An antibody Fv against archaeal Rpo5

An arginine in a surface loop marks this site on Rpo5, a subunit of archaeal DNA-directed RNA polymerase. Lysines flank it, and an acidic stretch lies nearby. All structures and changes in binding described here are predicted; none is measured.

Target, possibly a single domain: MAERLDPDVVLNHVLVPKHEVIDDEEEIEKILEELGVEKDDLPRIHTNDPVVVALSEKLGKRIKPGSLVKIVRDSPTAGKTVVYRVVTNPPE

Starting Fv: VH: EVQLQQSGTVLARPGASVKMSCKASGYTFTEYFMHWVKQRPGQGLEWIGTIFPGSGFASYNQKFKGKAKLTAVTSASTAYMEVSSLTNEDSAVYYCTREDPSLEIDLAYWGQGTSVTVSS VL: DVLMTQTPLSLPVSLGDQASISCRSSQSLLSGNGDNYLEWYLQKPGQSPKLLIYKASNRYSGVPDRFSGSGSGTDFTLKISRVEAEDLGVYYCFQDLKGYTFGGGTKLEIK

The predicted pose of the binder on its target:
């Protein structure tokens, strides 16, 4: 008899945000144009942020300053939302 | 100073596996990506994969998935690569190489290489 | 996948000559921070590769100033202003923006 997943487990799983890294200059420029913003207008995320570190480890590559991190969230009330952050080095 | 000391020459039979080591010293082993690179005799360099020893996550060149396996033993500051189902195409010198993230260089410090010869 | 093409395959020179090696990538190596993630290595006979140039144009520590790198996007050049005997070996370009790819190598050798 196959084990069935608890609906609450499935629902909580679909709320986990998905992250993608964009490091190509041309693709970044296209995203900024579509959003109607400049890179300086976006929120930051540091290279030592736990999310950036985890993504670097999974990708086998350090995420470079100037890259974008795309965050896709599924919300039961708001639907799918997309936010972008610019990777920066931490201040000294 | 960063040093990477690799294990010695291996003579192997087709179909066997070889596990080679890269012992690191002079830095905090768990904090830096360690890469592996293959060089067949008289030929160029080929990236195999990388491991982050602090987490044990490894990423591979698609060509080497299922062929190479990267591991690390943090208590020994040693990275390992196992190459399985050996054929003549696996005869090569294999290098471990560590990143320098301060300059954004992925292949900055190199071991001396491990020579593997697969004889029919 | 990014393909890296080096020319020439072999470059015979006399000592004191200028040498020029080309590397072309199938995709742009220009990152969102304005740097080109292109490196040059020299492998002398019987040795591990050694880094010469990083981010297309920066000399690594201890590298003589007769080595210079240039280029952007998809076309890159390594120049040696006056070749010395210690410069002989195989030169590789390497990209580390989109995965990790070496060029095929250029052997610098005496005529």
């Amino acid at each position: 008899m196959a084990e069935r997943l608890d609906p609450d487990v499935v629902l909580n799983h679909v709320l986990v945000p998905k992250h993608e890294v964009i490091d190509d200059e041309e693709e970044i420029e296209k995203i900024l144009e579509e959003l109607g913003v400049e890179k300086d207008d976006l929120p930051r995320i540091h290279t030592n942020d736990p999310v950036v570190v985890a993504l670097s480890e999974k990708l086998g590559k350090r995420i470079k300053p100037g890259s974008l991190v795309k965050i896709v969230r599924d919300s039961p009330t708001a639907g799918k939302t997309v936010v972008y952050r610019v990777v920066t080095n931490p201040p000294e | 100073e960063v040093q990477l000391q690799q294990s010695g020459t291996v003579l192997a039979r087709p179909g066997a596996s070889v596990k080679m080591s890269c012992k690191a010293s002079g830095y905090t082993f768990t904090e830096y990506f360690m890469h592996w690179v293959k060089q067949r005799p008289g030929q160029g360099l080929e990236w195999i994969g990388t491991i982050f020893p602090g987490s044990g996550f490894a990423s591979y060149n698609q060509k080497f998935k299922g062929k190479a396996k990267l591991t690390a033993v943090t208590s020994a500051s040693t990275a390992y690569m196992e190459v399985s189902s050996l054929t003549n195409e696996d005869s090569a010198v294999y290098y471990c190489t560590r990143e320098d993230p301060s300059l954004e260089i992925d292949l900055a410090y190199w071991g001396q290489g491990t020579s593997v010869t697969v004889s029919s | 996948d990014v393909l890296m093409t080096q020319t020439p395959l072999s470059l015979p020179v006399s000592l004191g000559d200028q040498a020029s090696i080309s590397c072309r990538s199938s995709q742009s190596l220009l990152s969102g921070n304005g740097d080109n993630y292109l490196e040059w290595y020299l492998q002398k006979p019987g040795q591990s590769p050694k880094l010469l140039i990083y981010k297309a144009s920066n000399r690594y520590s201890g590298v003589p100033d007769r080595f210079s790198g240039s280029g952007s996007g998809t076309d890159f050049t390594l120049k040696i202003s006056r070749v010395e005997a210690e410069d002989l070996g195989v030169y590789y370009c390497f990209q580390d923006l989109k995965g990790y790819t070496f060029g095929g190598g250029t052997k610098l050798e005496i005529k």

Binder residues carry HC (heavy chain) or LC (light chain), and unprefixed residues are the target's. Numbering is sequential along each chain. Initially, the heavy chain surrounds the arginine, Arg62, and reaches Glu57, while the light chain meets Lys64 and the acidic Asp23 to Glu25. Each variant is compared with its parent, the best design so far.

Once HC Ser59Leu is introduced, the Fv is predicted to bind far more weakly. This CDR-H2 serine hydrogen-bonds to the Lys58 backbone, which a leucine side chain cannot do. The variant cannot be placed reliably on the target, so crowding by the larger residue is only a guess.

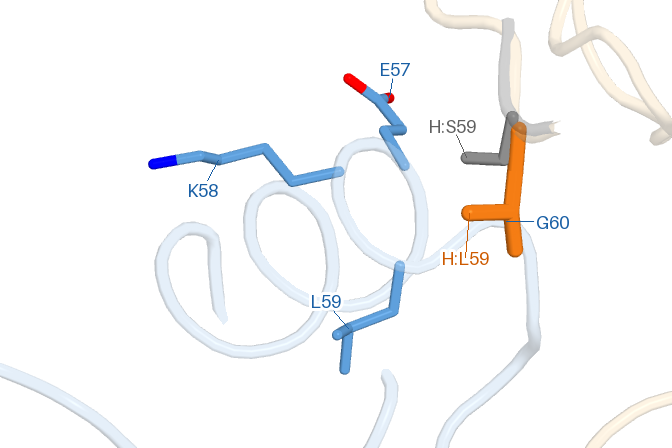
HC Ser59Leu laid onto the parent's pose near Glu57 to Gly60, with the old side chain gray, the new one orange and target residues blue. Here and below, any dashes link polar atoms that lie close in one sampled model; the discussion ignores those that don't recur across predictions.

After HC Phe57Lys, predicted affinity is lower. The CDR-H2 ring rests on Glu57, whereas the lysine turns to Pro7 and forms a salt bridge with Asp8. That bridge, and another from HC Asp106 to Lys64, apparently fail to repay the lost packing.

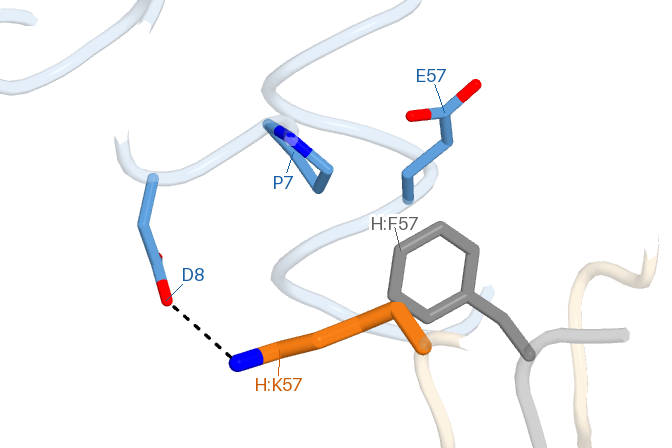
HC Phe57Lys with Pro7, Asp8 and Glu57.

For HC Glu104Gln with LC Leu97Asp, the computed verdict is inconsequential. In CDR-H3, a glutamate that grazes Lys64 and Pro65 becomes a glutamine lying against Pro65. In CDR-L3, packing on Asp23 and Lys64 gives way to a backbone hydrogen bond with Lys61. Gains and losses may cancel, and the parent stays.

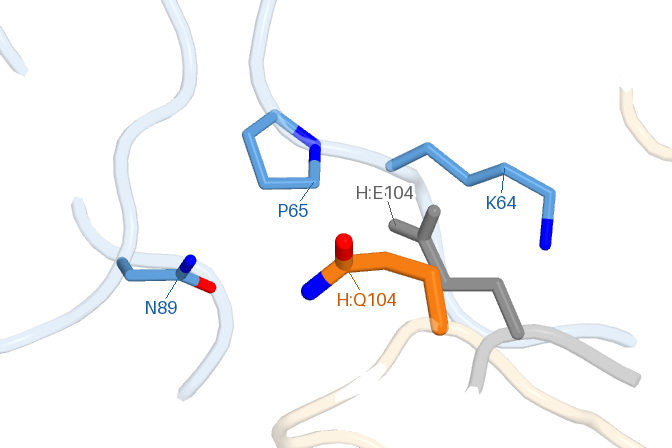
HC Glu104Gln with Lys64, Pro65 and Asn89.

With LC Tyr100Gln in place, the Fv becomes a tighter binder in the prediction. The CDR-L3 tyrosine hydrogen-bonds to the Gly60 backbone and both packs against and bonds to Lys61. Glutamine keeps only the Gly60 bond. Fewer contacts do not explain a gain, though a slimmer polar residue may fit more easily. This variant becomes the parent.

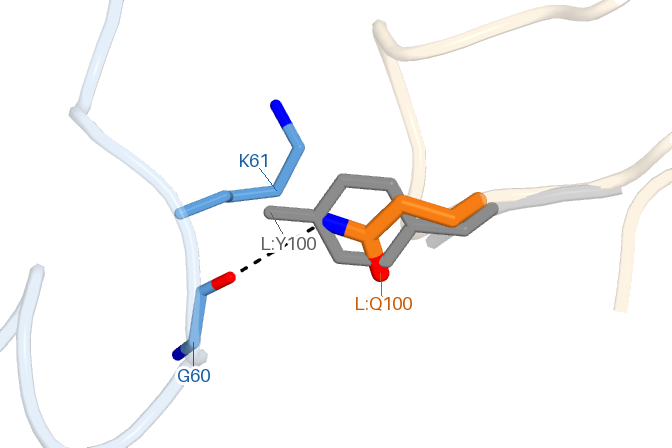
LC Tyr100Gln with Gly60 and Lys61, the old binder laid onto the new pose.

After LC Tyr37Asp, modelled affinity is about the same. This CDR-L1 position trades ring packing on Lys64 for a salt bridge to it, while HC Ser59 loses its hydrogen bonds to the target backbone. Lysine offers a greasy stem and a charged tip, so either partner may serve. The tyrosine stays.

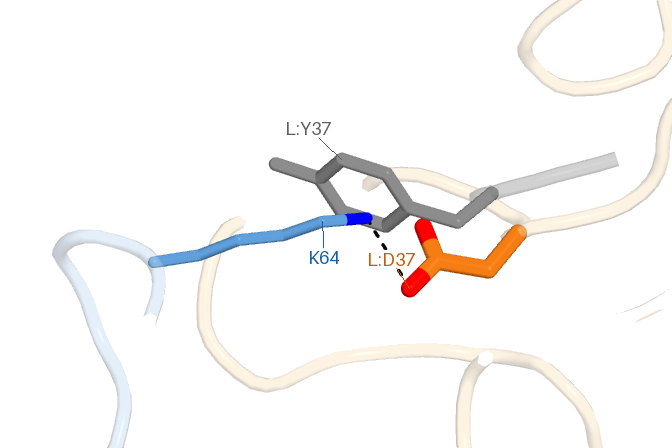
LC Tyr37Asp with Lys64.

The predicted verdict on HC Phe33Tyr is strongly detrimental. This CDR-H1 phenylalanine lies against Glu57, Gly60, Lys61 and Arg62. Tyrosine holds only Arg62, and neighboring CDR-H2 contacts with Glu57 and Lys58 fall away. The likely reading is that this snug spot has no room for a hydroxyl.

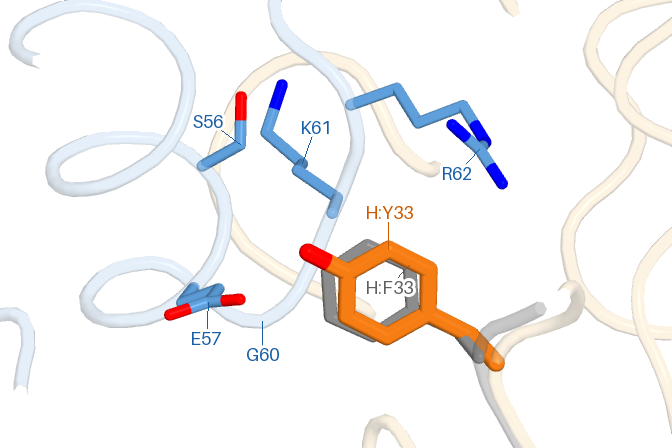
HC Phe33Tyr with Ser56, Glu57 and Gly60 to Arg62.

Once LC Leu30Phe is introduced, weaker binding is expected. The CDR-L1 leucine packs on Glu25, and their backbones hydrogen-bond. Phenylalanine keeps the packing but loses the bond, perhaps because its bulk pushes the backbones apart.

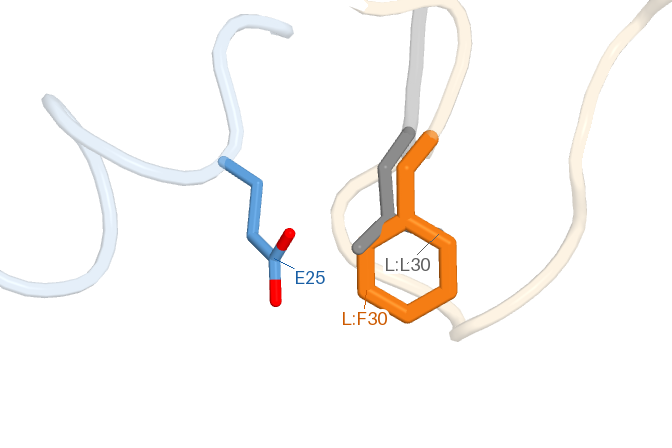
LC Leu30Phe with Glu25.

After LC Gly99Phe, computed affinity is lower. Both residues merely brush Lys61, so the ring earns nothing, and HC Ser59 loses a bond to the Glu57 backbone. The contacts say little more, but CDR-L3 may need glycine's flexibility here.

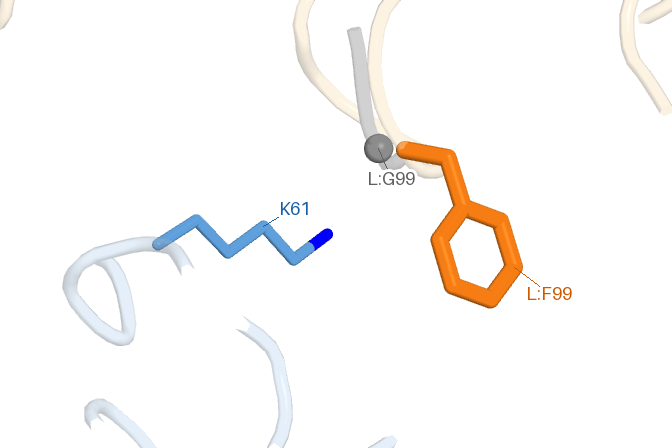
LC Gly99Phe with Lys61.

LC Gly32Glu is predicted to be severely detrimental. This CDR-L1 glycine uses its backbone to hydrogen-bond with the Asp23 backbone and with Lys39. With glutamate, no trustworthy complex emerges. So close an approach probably leaves little space for a side chain.

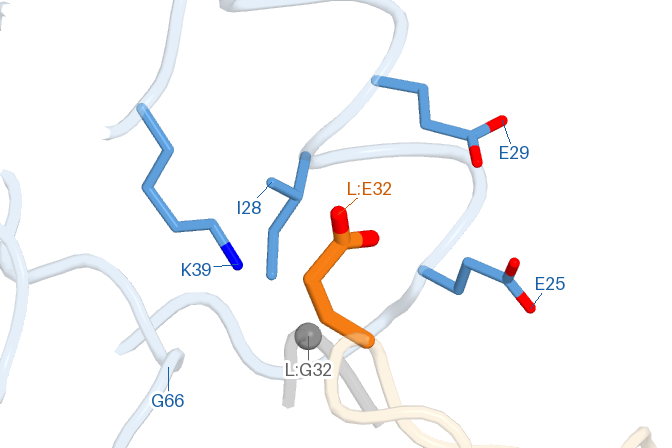
LC Gly32Glu with Glu25, Ile28, Glu29, Lys39 and Gly66.

With LC Leu30Glu, the Fv becomes a weaker binder in the model. Glutamate still packs on Glu25 but brings like charges together. The backbone bond to Glu25 disappears, as does that from LC Gly32 to Asp23. Repulsion may contribute, although the lost Glu25 bond is what this variant shares with the phenylalanine one.

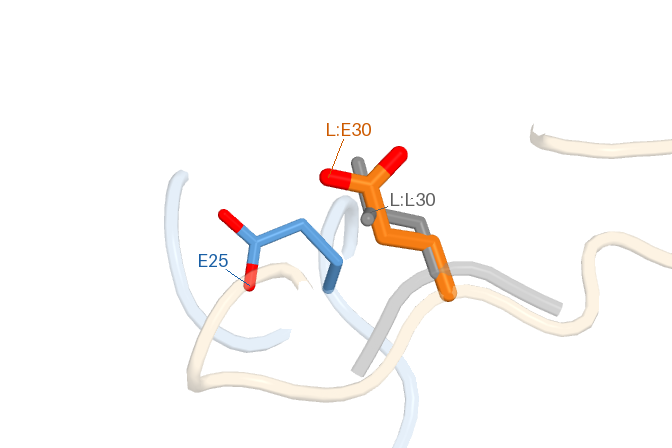
LC Leu30Glu with Glu25.

After HC Glu104Leu, predicted affinity is higher. Where glutamate only skims Lys64 and Pro65, leucine settles against Arg62, whose long stem suits a nonpolar partner. The earlier glutamine, tested with another replacement, reaches only Pro65, which suggests that the new packing matters more than removing the charge. The leucine is carried forward.

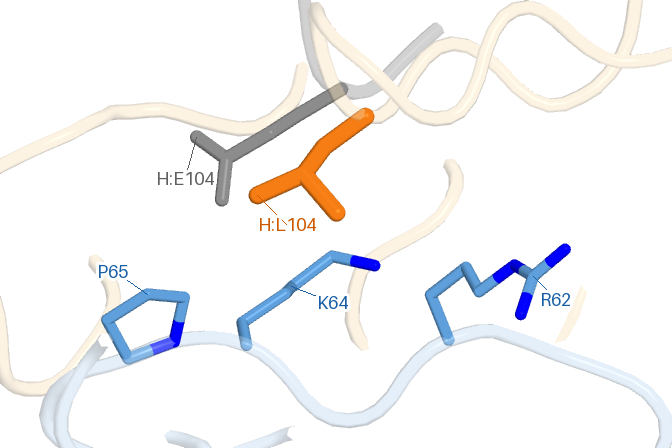
HC Glu104Leu with Arg62, Lys64 and Pro65.

The computed verdict on LC Gly32Asp is strongly detrimental. Aspartate packs on Ile28 and Lys39 and forms a salt bridge with the latter, but sits near the like-charged Glu25 and Glu29. The glycine's backbone bonds vanish, along with LC Leu30's bond to Glu25 and LC Leu97's packing on Asp23 and Asp24. The salt bridge seems poor compensation for an unseated loop.

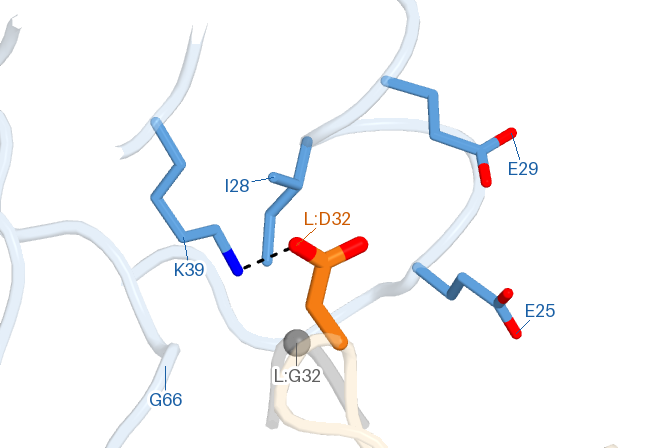
LC Gly32Asp with Glu25, Ile28, Glu29, Lys39 and Gly66.

Once HC Phe57Lys and LC Ser31Gly are introduced together, the Fv is predicted to bind more tightly. The lysine now lies on Glu57, though without the ring's contact to Lys58. The glycine, like the serine, only skirts the acidic stretch. LC Lys98 gains a salt bridge to Asp23 as LC Gly32 loses its bond there. The lysine alone fares worse in an earlier parent, which hints at a role for the glycine, but the glycine is never tested alone. Both are carried forward.

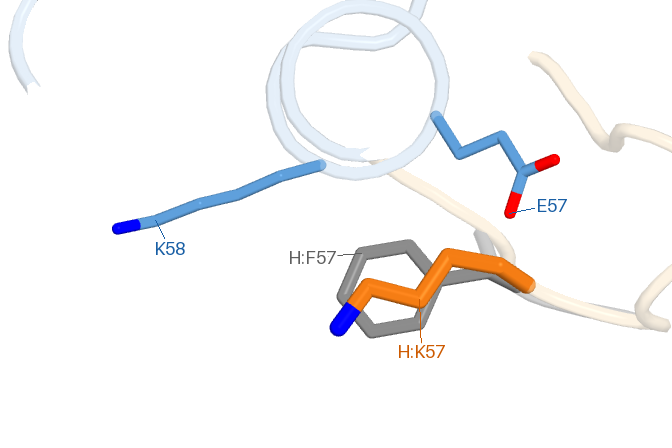
HC Phe57Lys with Glu57 and Lys58.

After LC Gly32Ser with LC Asp96Pro, modelled affinity is far lower. Serine loses the backbone bond to Lys39, and proline in CDR-L3 loses the one to Lys64. Heavy-chain contacts with Glu57 and Lys58 also slip. Either replacement could be responsible, though the result fits the other losses at LC Gly32.

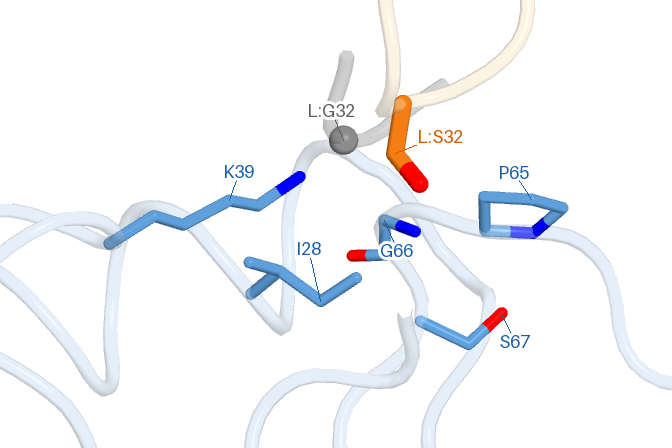
LC Gly32Ser with Ile28, Lys39 and Pro65 to Ser67.

HC Glu31Asp with HC Phe52Gln is predicted to be inconsequential. The CDR-H1 contact with Arg62 runs through the binder's backbone, so a shorter side chain preserves it. In CDR-H2, glutamine lies against Glu57 as the ring does. With both roles still filled, the parent stays.

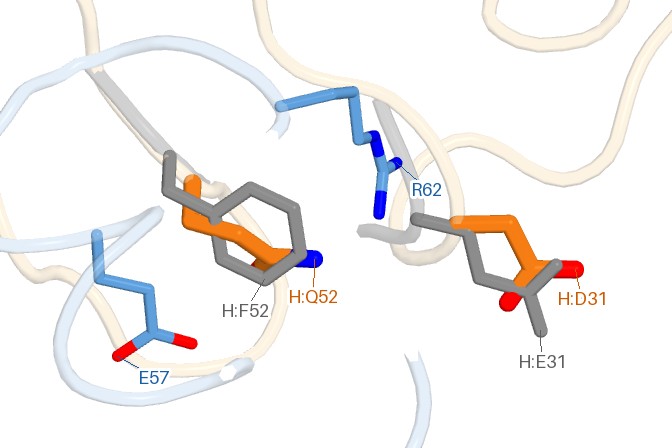
HC Phe52Gln and HC Glu31Asp with Glu57 and Arg62.

With HC Ala58Thr, the Fv is expected to bind neither more tightly nor more weakly. The CDR-H2 alanine has no lasting contact, and threonine scarcely reaches Lys58. HC Ser59 shifts its bond from the backbone of Lys58 to that of Leu59. The position appears peripheral, and alanine remains.

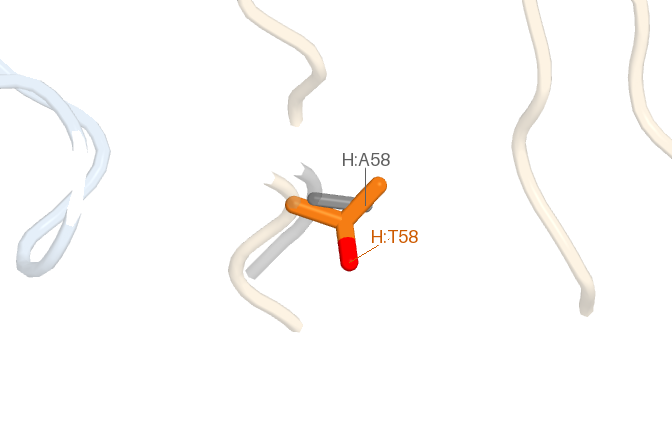
HC Ala58Thr, with the old binder laid onto the new pose and no target residue close enough to draw.

After LC Gly31Leu, predicted affinity is much lower. Glycine hardly meets Asp23 and Glu25, while leucine presses on Gly66 and nearby CDR-L1 residues find new contacts. Meanwhile the heavy chain loses hydrogen bonds to Glu57 and Lys58, and HC Leu104 leaves Arg62. Bulk here probably shifts the whole Fv.

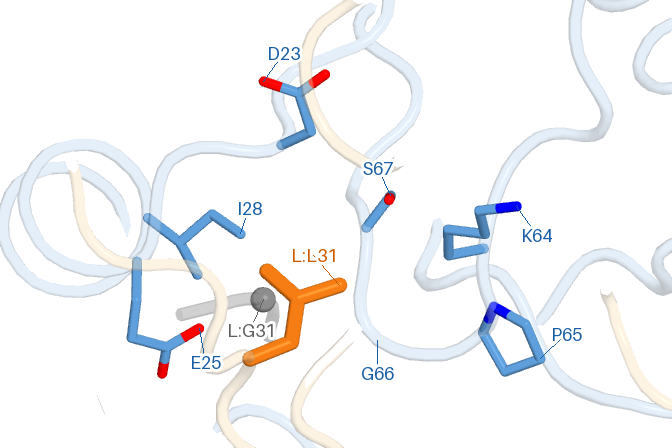
LC Gly31Leu with Asp23, Glu25, Ile28 and Lys64 to Ser67.

The best design overall combines LC Tyr100Gln, HC Glu104Leu, HC Phe57Lys and LC Ser31Gly. Its interface is modelled with confidence, and its predicted binding is far better than that of the start.

Final Fv: VH: EVQLQQSGTVLARPGASVKMSCKASGYTFTEYFMHWVKQRPGQGLEWIGTIFPGSGKASYNQKFKGKAKLTAVTSASTAYMEVSSLTNEDSAVYYCTREDPSLLIDLAYWGQGTSVTVSS VL: DVLMTQTPLSLPVSLGDQASISCRSSQSLLGGNGDNYLEWYLQKPGQSPKLLIYKASNRYSGVPDRFSGSGSGTDFTLKISRVEAEDLGVYYCFQDLKGQTFGGGTKLEIK

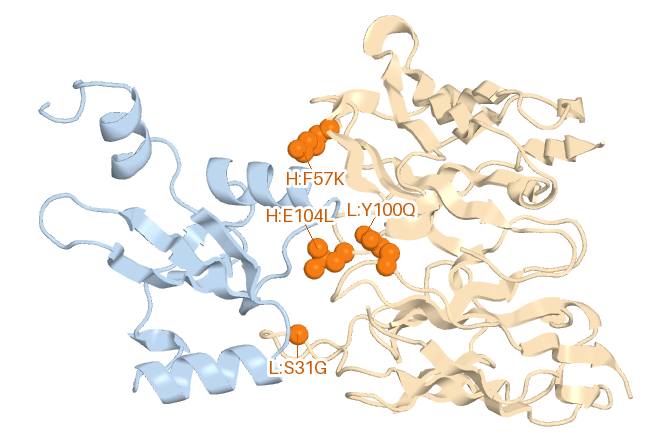
The final complex, with the target pale blue, the binder pale orange and the replaced side chains as orange spheres.

The predictions favor a binder that encloses Arg62, with phenylalanine at HC 33, leucine at HC 104, and the packing of HC Pro101 and salt bridge of HC Glu99, neither of which is varied. Nearby, they favor polar residues that bond to the target's backbone: serine at HC 59 for Lys58, and glutamine at LC 100 for Gly60. At the acidic stretch, they favor leucine at LC 30, a small residue at LC 31 and glycine at LC 32, with LC Lys98 pairing with Asp23, Asp24 and Glu27. Lysine at HC 57 is favored only in the design that also has LC Gly31. HC 58 and LC 37 allow some latitude, as do HC 31 and HC 52 when changed together.

The predictions disfavor a hydroxyl on HC Phe33, bulk at HC 59 or at LC 30, 31 and 99, and acidic side chains beside Glu25. Above all, they favor keeping the close fit of the loops over adding a salt bridge that disturbs it.